# Reshaping a minibinder for an Anaerolineae protein, residue by residue

The target is a phospholipase/carboxylesterase/thioesterase domain-containing protein from Anaerolineae, possibly just one domain of it.

Target sequence: MTPWQTVPLSGSLARIREPEQVEAPVFLLLHGWTGDEKVMEPFTRALPDGLWVLFRAPFPAPSQGYSWLAEIPQGGTQLEHFRPAIDHLEAWLHELERRFPQVDWQRKHWIGFSQGGATILAWALHHPQESQSLSVLAGFLPRGVSPYLERQVLLGKPVFIAHGTKDRIIPVDRAQRMASTLEESGARVTYCEEPVGHKVGTGCLRRWKPFWKEVEG

Starting minibinder: MTAEEELEEILDILVEILDEKFDELGIASLAYWYTEGDYFVLRLNIYLKNIVERYEIKIPKPKKQ

Computed backbone of the complex, before any changes:
């Protein structure tokens, strides 16, 4: 296994592990509110070989860590609130493609925890062709997405959703509605629930492995 | 299975125990571990309103036999 490295990006950094195989896929991992680039490392043990990119979000969070949102939204998180994060991701992908040209940048798989889950959904609604699959881990669907979903921009898109039924931060009924909404808009949703809090338990991590065989297999 | 891989499994169990206990107490938390050089780093974040308290324990990797 190649070692982890820290790669500077415009306005931030990523923690990266290079693949063992040539022309490998790319796995892009986004932490939650107040997290950092190290939070997502445990999830990589469930991933296939690939370029593993663990981003640090571009904005400071209160007290410690980082955020995908420049400001704390009043009255709920809207899709438009993610525009600055999407702009950073666009620039970062351009920078990373130049630095790691030997991987297959047409096979990008996005994984987001909590706020990072909402961020990858916002990303994929704006860039569906740059999103081969989505894994939304204890995340949520931002408000204001109807125009994109009505145009079926995620038609046929594999989406894995994992959520804890005891989640006190993002109630599980939000995840259930997200799964239904995405499925009705044509996405290929795999939904997993388990009796845990705001986290991903071993049950859904086991269910995640067959998902990778389906999308990369 | 290597001694390092066995310790990784033990760390997964420890994280699960910490998560379960803080859930029982109604405390918003996140436990995880990652690797850094010759160490595993176990982190526990505790969310107190708008403040995150972060605790770390560095655990040396097992030496080769």
């Amino acid at each position: 296994m190649t070692p982890w490295q820290t790669v500077p990006l415009s306005g931030s950094l990523a923690r990266i592990r290079e693949p063992e195989q040539v022309e490998a896929p790319v796995f892009l991992l986004l932490h939650g509110w107040t997290g950092d680039e190290k939070v997502m490392e445990p999830f990589t043990r469930a991933l296939p070989d690939g370029l593993w990119v663990l981003f640090r979000a571009p904005f400071p969070a209160p007290s410690q860590g980082y955020s995908w949102l420049a400001e704390i939204p009043q009255g709920g998180t809207q899709l438009e609130h993610f525009r600055p994060a999407i702009d950073h991701l666009e620039a970062w992908l351009h920078e990373l493609e130049r630095r790691f040209p030997q991987v297959d940048w047409q096979r990008k798989h996005w994984i987001g925890f909590s706020q990072g889950g909402a961020t990858i959904l916002a990303w994929a609604l704006h860039h569906p062709q740059e999103s081969q699959s989505l894994s939304v881990l204890a995340g949520f669907l931002p408000r204001g997405v109807s125009p994109y979903l009505e145009r079926q921009v995620l038609l046929g898109k594999p989406v894995f959703i994992a959520h804890g039924t005891k989640d006190r931060i993002i109630p599980v009924d939000r995840a259930q509605r997200m799964a239904s909404t995405l499925e009705e808009s044509g996405a290929r949703v795999t939904y997993c629930e388990e009796p845990v809090g705001h986290k991903v338990g071993t049950g859904c991590l086991r269910r995640w492995k067959p998902f990778w065989k389906e999308v990369e297999g | 299975m290597t001694a390092e891989e066995e310790l990784e499994e033990i760390l997964d169990i420890l994280v699960e125990i910490l998560d379960e206990k803080f859930d029982e107490l109604g405390i918003a938390s996140l436990a995880y571990w990652y690797t850094e050089g010759d160490y595993f780093v176990l982190r526990l974040n505790i969310y107190l309103k708008n403040i995150v308290e972060r605790y770390e324990i560095k655990i040396p990797k097992p030496k080769k036999q």

Every structure and binding effect here is a computer model's prediction, presumably a reasonable guess but never a measurement.

## The first strand and a nearby loop

We begin with Tyr34→Ser, in the binder's first strand, where the tyrosine rests against target Lys38 and Glu41. Set against the starting design, our incumbent, the variant is predicted to bind less well. The model cannot place it on the target with confidence. Serine is probably too small to replace a ring lying along those two long side chains.

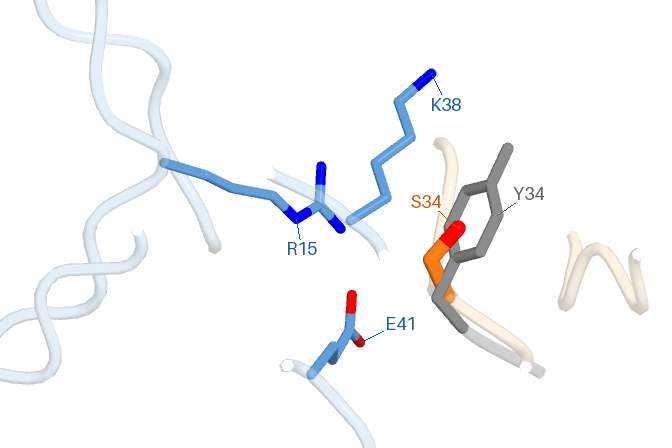
Tyr34→Ser beside target Arg15, Lys38 and Glu41, with the old side chain in gray, the new one in orange and target residues in blue. Only one of the repeated predictions is pictured each time, with dashes for its possible hydrogen bonds; the text goes by what most predictions agree on, which may be fewer bonds.

Asn50→Asp alters a binder loop residue that only grazes target Trp33 and Pro62. Predicted binding is preserved, and the incumbent stays. The aspartate makes no lasting contact, which suggests that little depends on this side chain.

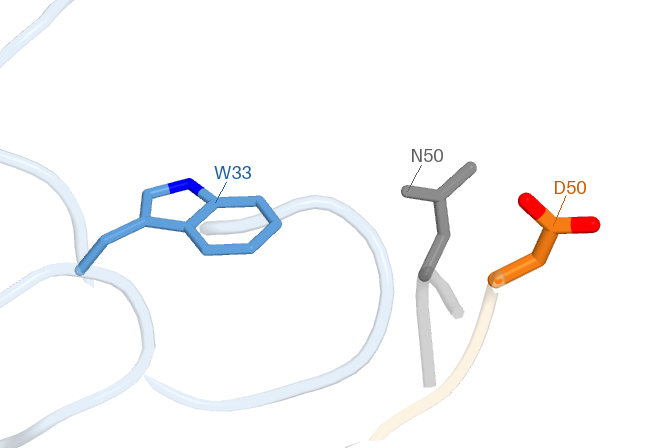
Asn50→Asp near target Trp33.

Tyr34→Asn puts a small amide in place of the binder's ring against target Lys38 and Glu41. Here, computed binding worsens sharply, and no reliable placement emerges. Like serine, asparagine can form hydrogen bonds, so the missing ingredient is probably the broad aromatic surface.

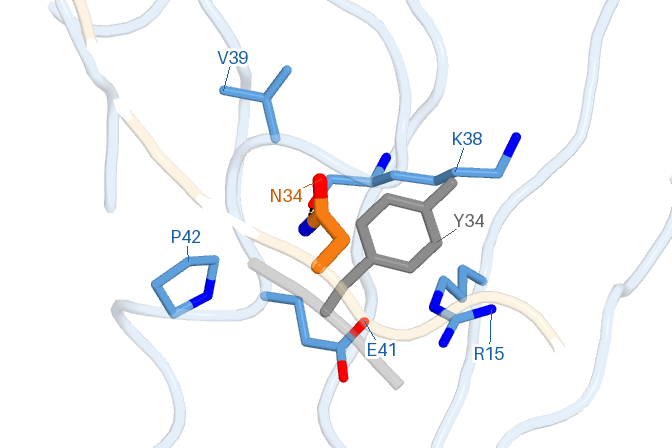
Tyr34→Asn among target Arg15, Lys38, Val39, Glu41 and Pro42.

## Around target Arg45

Asp12→Met changes a residue in the binder's helix that forms a salt bridge with target Arg45. The modelled association seems to hold, and the change is not adopted. Methionine settles against target Pro42 while binder Glu8 and Glu9 take over pairing with Arg45. Elsewhere, the bridges from binder Glu36 to target Lys38 and from binder Arg54 to target Asp36 disappear. The gains and losses may simply cancel.

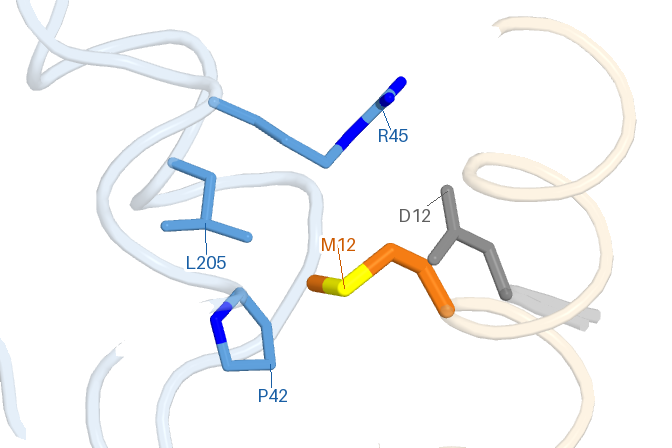
Asp12→Met with target Pro42, Arg45 and Leu205.

Trp33→Phe shrinks the ring in the binder's first strand that lies against target Arg45. The variant is expected to bind about as strongly as the incumbent, which keeps its place. Phenylalanine leans on the same arginine, and binder Ile51 picks up a contact with target Ser63. Arginine's flat, charged tip sits well on aromatic rings, and either size apparently serves.

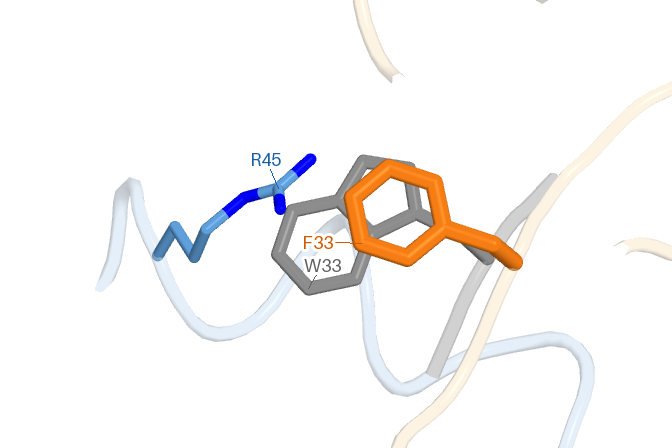
Trp33→Phe beside target Arg45.

## Target Phe113 and Lys199

Leu30→Met replaces the first-strand leucine that nestles against target Phe113. It yields a binder predicted to grip just as firmly, so leucine remains. Methionine keeps the contact, and binder Ile51 again meets target Ser63. A flexible hydrophobic chain of similar size seems to suit this spot equally well.

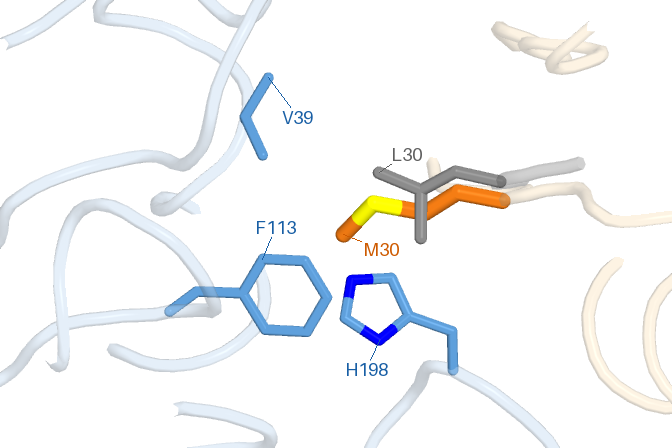
Leu30→Met with target Val39, Phe113 and His198.

The next design combines Asp19→Glu and Leu30→Asn. The aspartate, in the binder's helix, lies against target Lys199 and forms a salt bridge with it, while the leucine touches target Phe113. Compared with the incumbent, predicted binding is inferior, and the binder's position becomes uncertain. A polar amide is a plausible mismatch for Phe113, but the longer acid at position 19 could also be responsible.

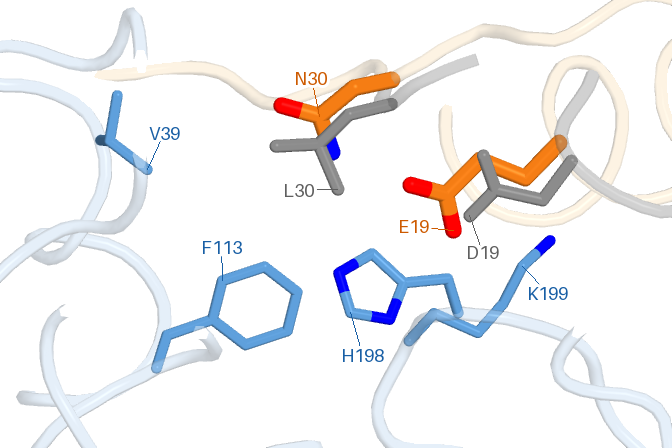
Asp19→Glu and Leu30→Asn with target Val39, Phe113, His198 and Lys199.

## Target Asp36 and the Ile169 loop

Arg43→Asp reverses a charge in the binder's second strand. The arginine pairs with target Asp36 but also sits near the like-charged target Lys38. Modelled binding is impaired, with no trustworthy arrangement of the two proteins. Facing Asp36 with another acid likely costs more than is gained by relieving the repulsion from Lys38.

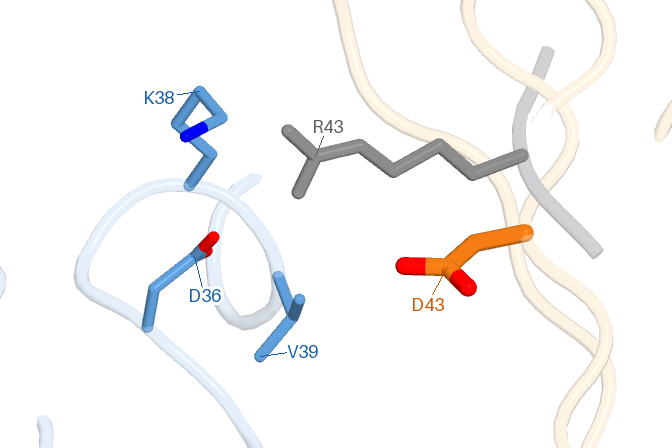
Arg43→Asp near target Asp36, Lys38 and Val39.

Ala28→Ser adds a hydroxyl to a binder loop residue with no stable target contact. In the prediction, binding improves, and this design becomes the incumbent. Ser28 now touches target Ile169. Binder Asp23 also meets target Val196, while target Lys199 gains a backbone hydrogen bond with binder Ser29 and a contact with binder Leu30. The benefit may come from this whole stretch sitting closer to the target.

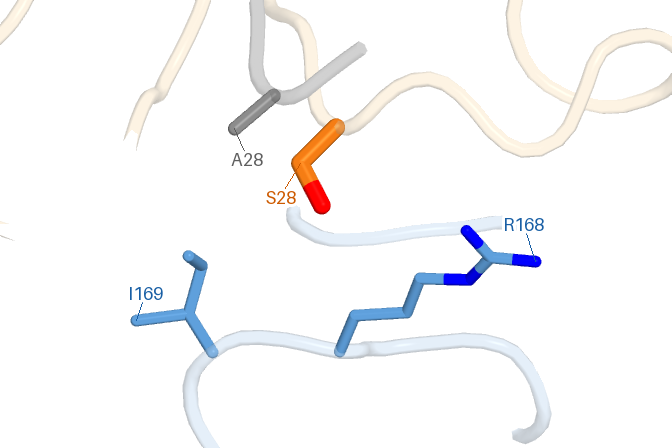
Ala28→Ser beside target Arg168 and Ile169.

## Between target Arg15 and Lys199

Asp19→Asn and Thr35→Asp arrive together. Binder Asp19 has its salt bridge to target Lys199. Thr35, in the binder's first strand, makes backbone hydrogen bonds with target Arg15 and Glu41, plus a further hydrogen bond to Glu41. The predicted association seems to strengthen, and both changes carry forward.

Asn19 still lies against Lys199, without the bridge. Asp35 keeps the backbone bonds but drops the extra one, and binder Glu36 gains a salt bridge to Arg15. More negative charge near that arginine may help, though neither change can take the credit alone.

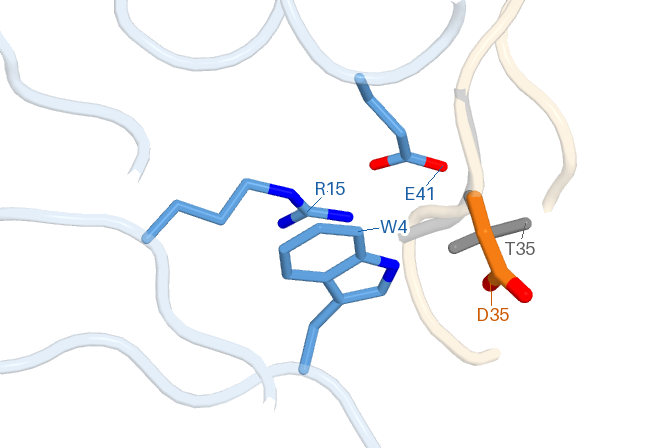
Thr35→Asp with target Trp4, Arg15 and Glu41.

Leu30→Ala and Asp35→Phe alter two sites on the binder's first strand: the leucine against target Phe113 and Lys199, and the aspartate bonded through the backbone to target Arg15 and Glu41. This variant is expected to bind far less strongly than the incumbent.

Alanine no longer reaches Phe113 and only brushes target His198 and Lys199. Phe35 retains the backbone bonds, but binder Glu36 loses its bridge to Arg15, and binder Arg54 stops resting on target Gln64. Lost hydrophobic bulk, lost charge or both could explain the drop.

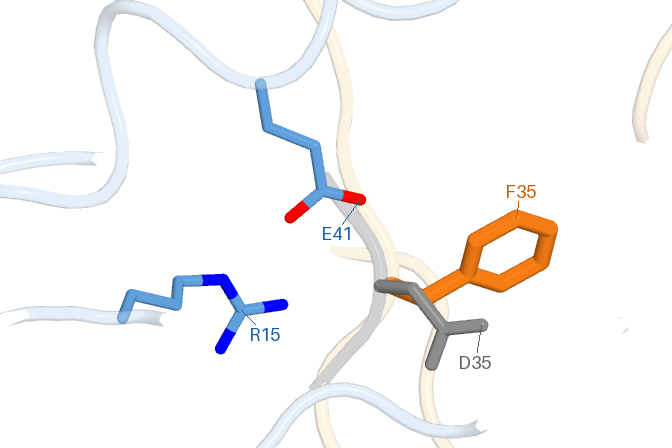
Asp35→Phe beside target Arg15 and Glu41.

Asn19→Asp and Asp23→Phe both fall in the binder's helix. Asn19 touches target Lys199. Asp23 contacts target Val196, forms a salt bridge with Lys199 and hydrogen-bonds to the backbone of target Gly197. The resulting binder is predicted to grip much less firmly.

Asp19 regains its bridge, while Phe23 lies against target Lys166, Arg168 and Gly197, with none of the aspartate's polar bonds. Binder Gly26 loses its backbone bond to Arg168, and binder Ser29 and Leu30 let go of Lys199. Since Asp19 was present in earlier incumbents, the bulky ring is the likelier cause, although it is not tested alone.

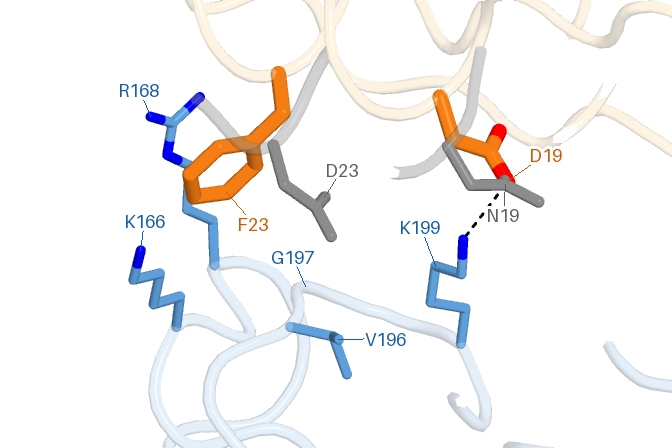
Asn19→Asp and Asp23→Phe with target Lys166, Arg168, Val196, Gly197 and Lys199.

## The first strand's aromatic rings

Tyr34→Ser is now tried on the current incumbent, whose tyrosine still lies against target Lys38 and Glu41. Side by side, the variant's computed binding is far inferior. Serine touches only Glu41. Binder Glu36 comes to rest against Lys38 but loses its bridge to target Arg15, and binder Arg43 loses its bridge to target Asp36. The ring may help hold the surrounding charged pairs in position.

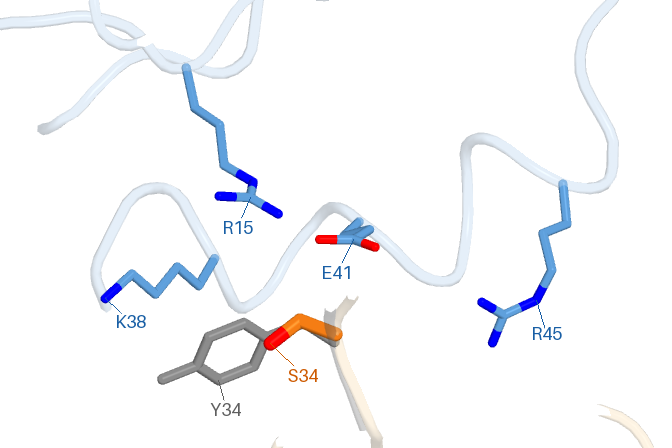
Tyr34→Ser with target Arg15, Lys38, Glu41 and Arg45.

Trp33→Glu swaps an acid for the binder tryptophan that leans on target Arg45 and shares a backbone hydrogen bond with it. Predicted binding is weakened. Binder Glu33 and Glu8 both form salt bridges with Arg45, but the ring contact and backbone bond are gone, as is binder Arg54's hydrogen bond to the backbone of target Thr34. Given that phenylalanine was tolerated, an aromatic face seems more valuable here than an opposite charge, whose attraction is damped by water.

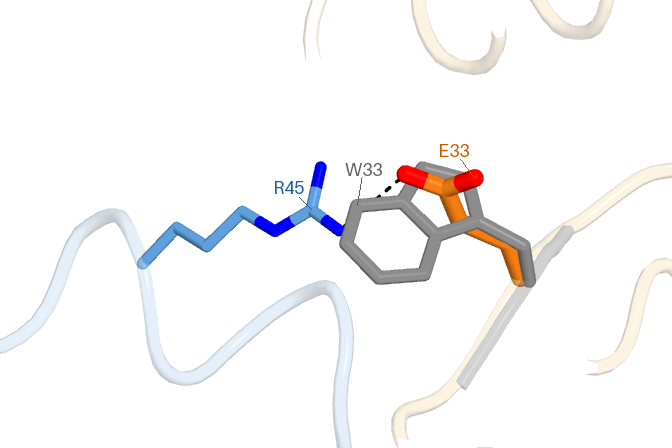
Trp33→Glu beside target Arg45.

## The third strand and the charges near target Lys38

Ile51→Gly removes a side chain in the binder's third strand that has no consistent contact with the target. Modelled binding improves greatly, making this the new incumbent. Glycine only skims target Trp33, Thr34, Pro62 and Ser63, and binder Asp12 loses its bridge to target Arg45. These contacts do not explain the gain. Perhaps less bulk or a freer backbone lets the strand fit more comfortably.

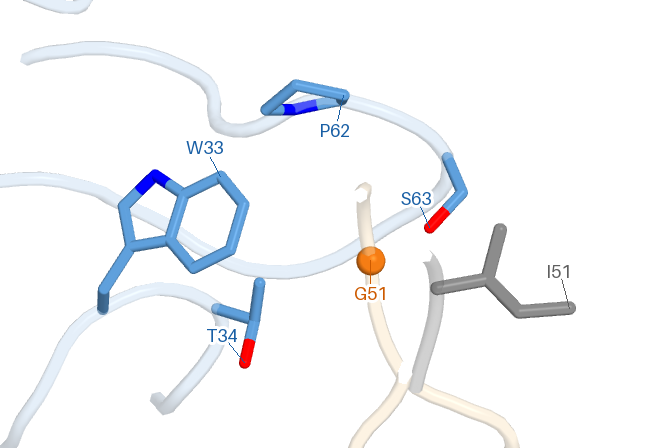
Ile51→Gly near target Trp33, Thr34, Pro62 and Ser63.

Glu36→Asn is paired with Lys49→Met. The binder's first-strand glutamate forms salt bridges with target Arg15 and Lys38, whereas its loop lysine just grazes target Trp33. The computed association seems to deteriorate. Asn36 holds no lasting contact and Met49 is as peripheral as the lysine was, though binder Asp12 recovers its bridge to target Arg45. Losing the glutamate's bridges is the likelier explanation, but the two changes are not separated.

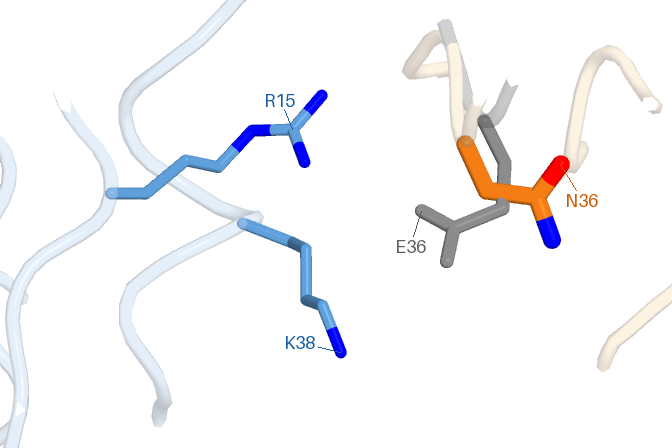
Glu36→Asn with target Arg15 and Lys38.

Arg43→Tyr replaces the binder's second-strand arginine, which pairs with target Asp36 and now also lies against target Lys38. The variant is expected to bind much more weakly than the incumbent, and the model finds no convincing way to seat it. Both an acid and a neutral ring fare poorly here, which points to the positive charge facing Asp36 as the important feature.

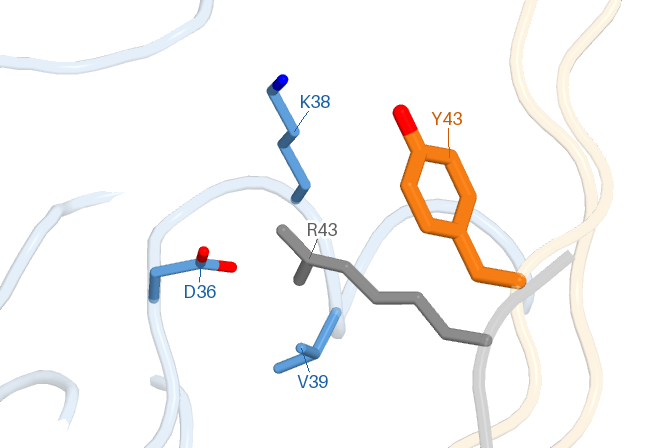
Arg43→Tyr near target Asp36, Lys38 and Val39.

Glu53→Tyr changes a residue in the binder's third strand that only lightly touches target Gln64. It gives a binder whose predicted grip is far looser than the incumbent's. Tyrosine is just as marginal against Gln64, and binder Arg54 loses its hydrogen bond to the backbone of target Thr34. The ring may disturb the strand, but the contacts hardly account for so large an effect.

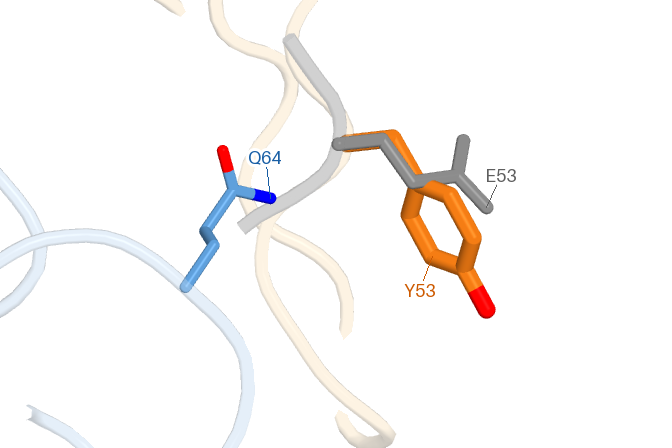
Glu53→Tyr beside target Gln64.

## What this target wants

The best design carries Asp19→Asn, Ala28→Ser, Thr35→Asp and Ile51→Gly. It is predicted to bind far better than the starting design, with a confidently modelled interface.

Final minibinder: MTAEEELEEILDILVEILNEKFDELGISSLAYWYDEGDYFVLRLNIYLKNGVERYEIKIPKPKKQ

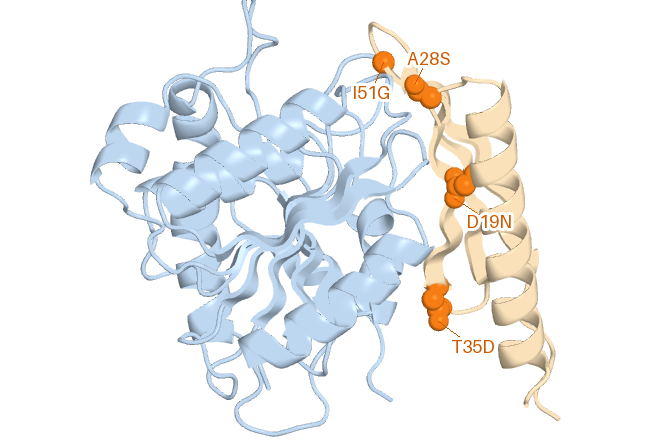
The final complex, with the target in pale blue, the binder in pale orange and the side chains that differ from the start as orange spheres.

The predictions favor an interface built around the binder's first strand. It needs a sizeable hydrophobic residue, leucine or methionine, at position 30 against target Phe113, an aromatic ring at 33 against target Arg45, and tyrosine at 34 against target Lys38 and Glu41. Next to these, the best design uses Asp35 for backbone bonds with target Arg15 and Glu41, and Glu36 to bridge Arg15 and Lys38. Binder position 43 calls for arginine opposite target Asp36.

Around that core, the models prefer serine at binder position 28 beside target Ile169, and glycine at 51. Binder Asp23 appears to anchor the helix at target Gly197 and Lys199, with a neutral asparagine acceptable at 19. Binder Tyr32, Tyr47, Val52 and Arg54 also contact the target, but were never varied.

The predictions argue against small polar residues at binder position 34, an acid at 33, giving up the positive charge at 43, and tyrosine at 53. On the weaker evidence of paired changes, they also discourage a small or polar residue at 30, phenylalanine at 23 or 35, and neutralizing Glu36.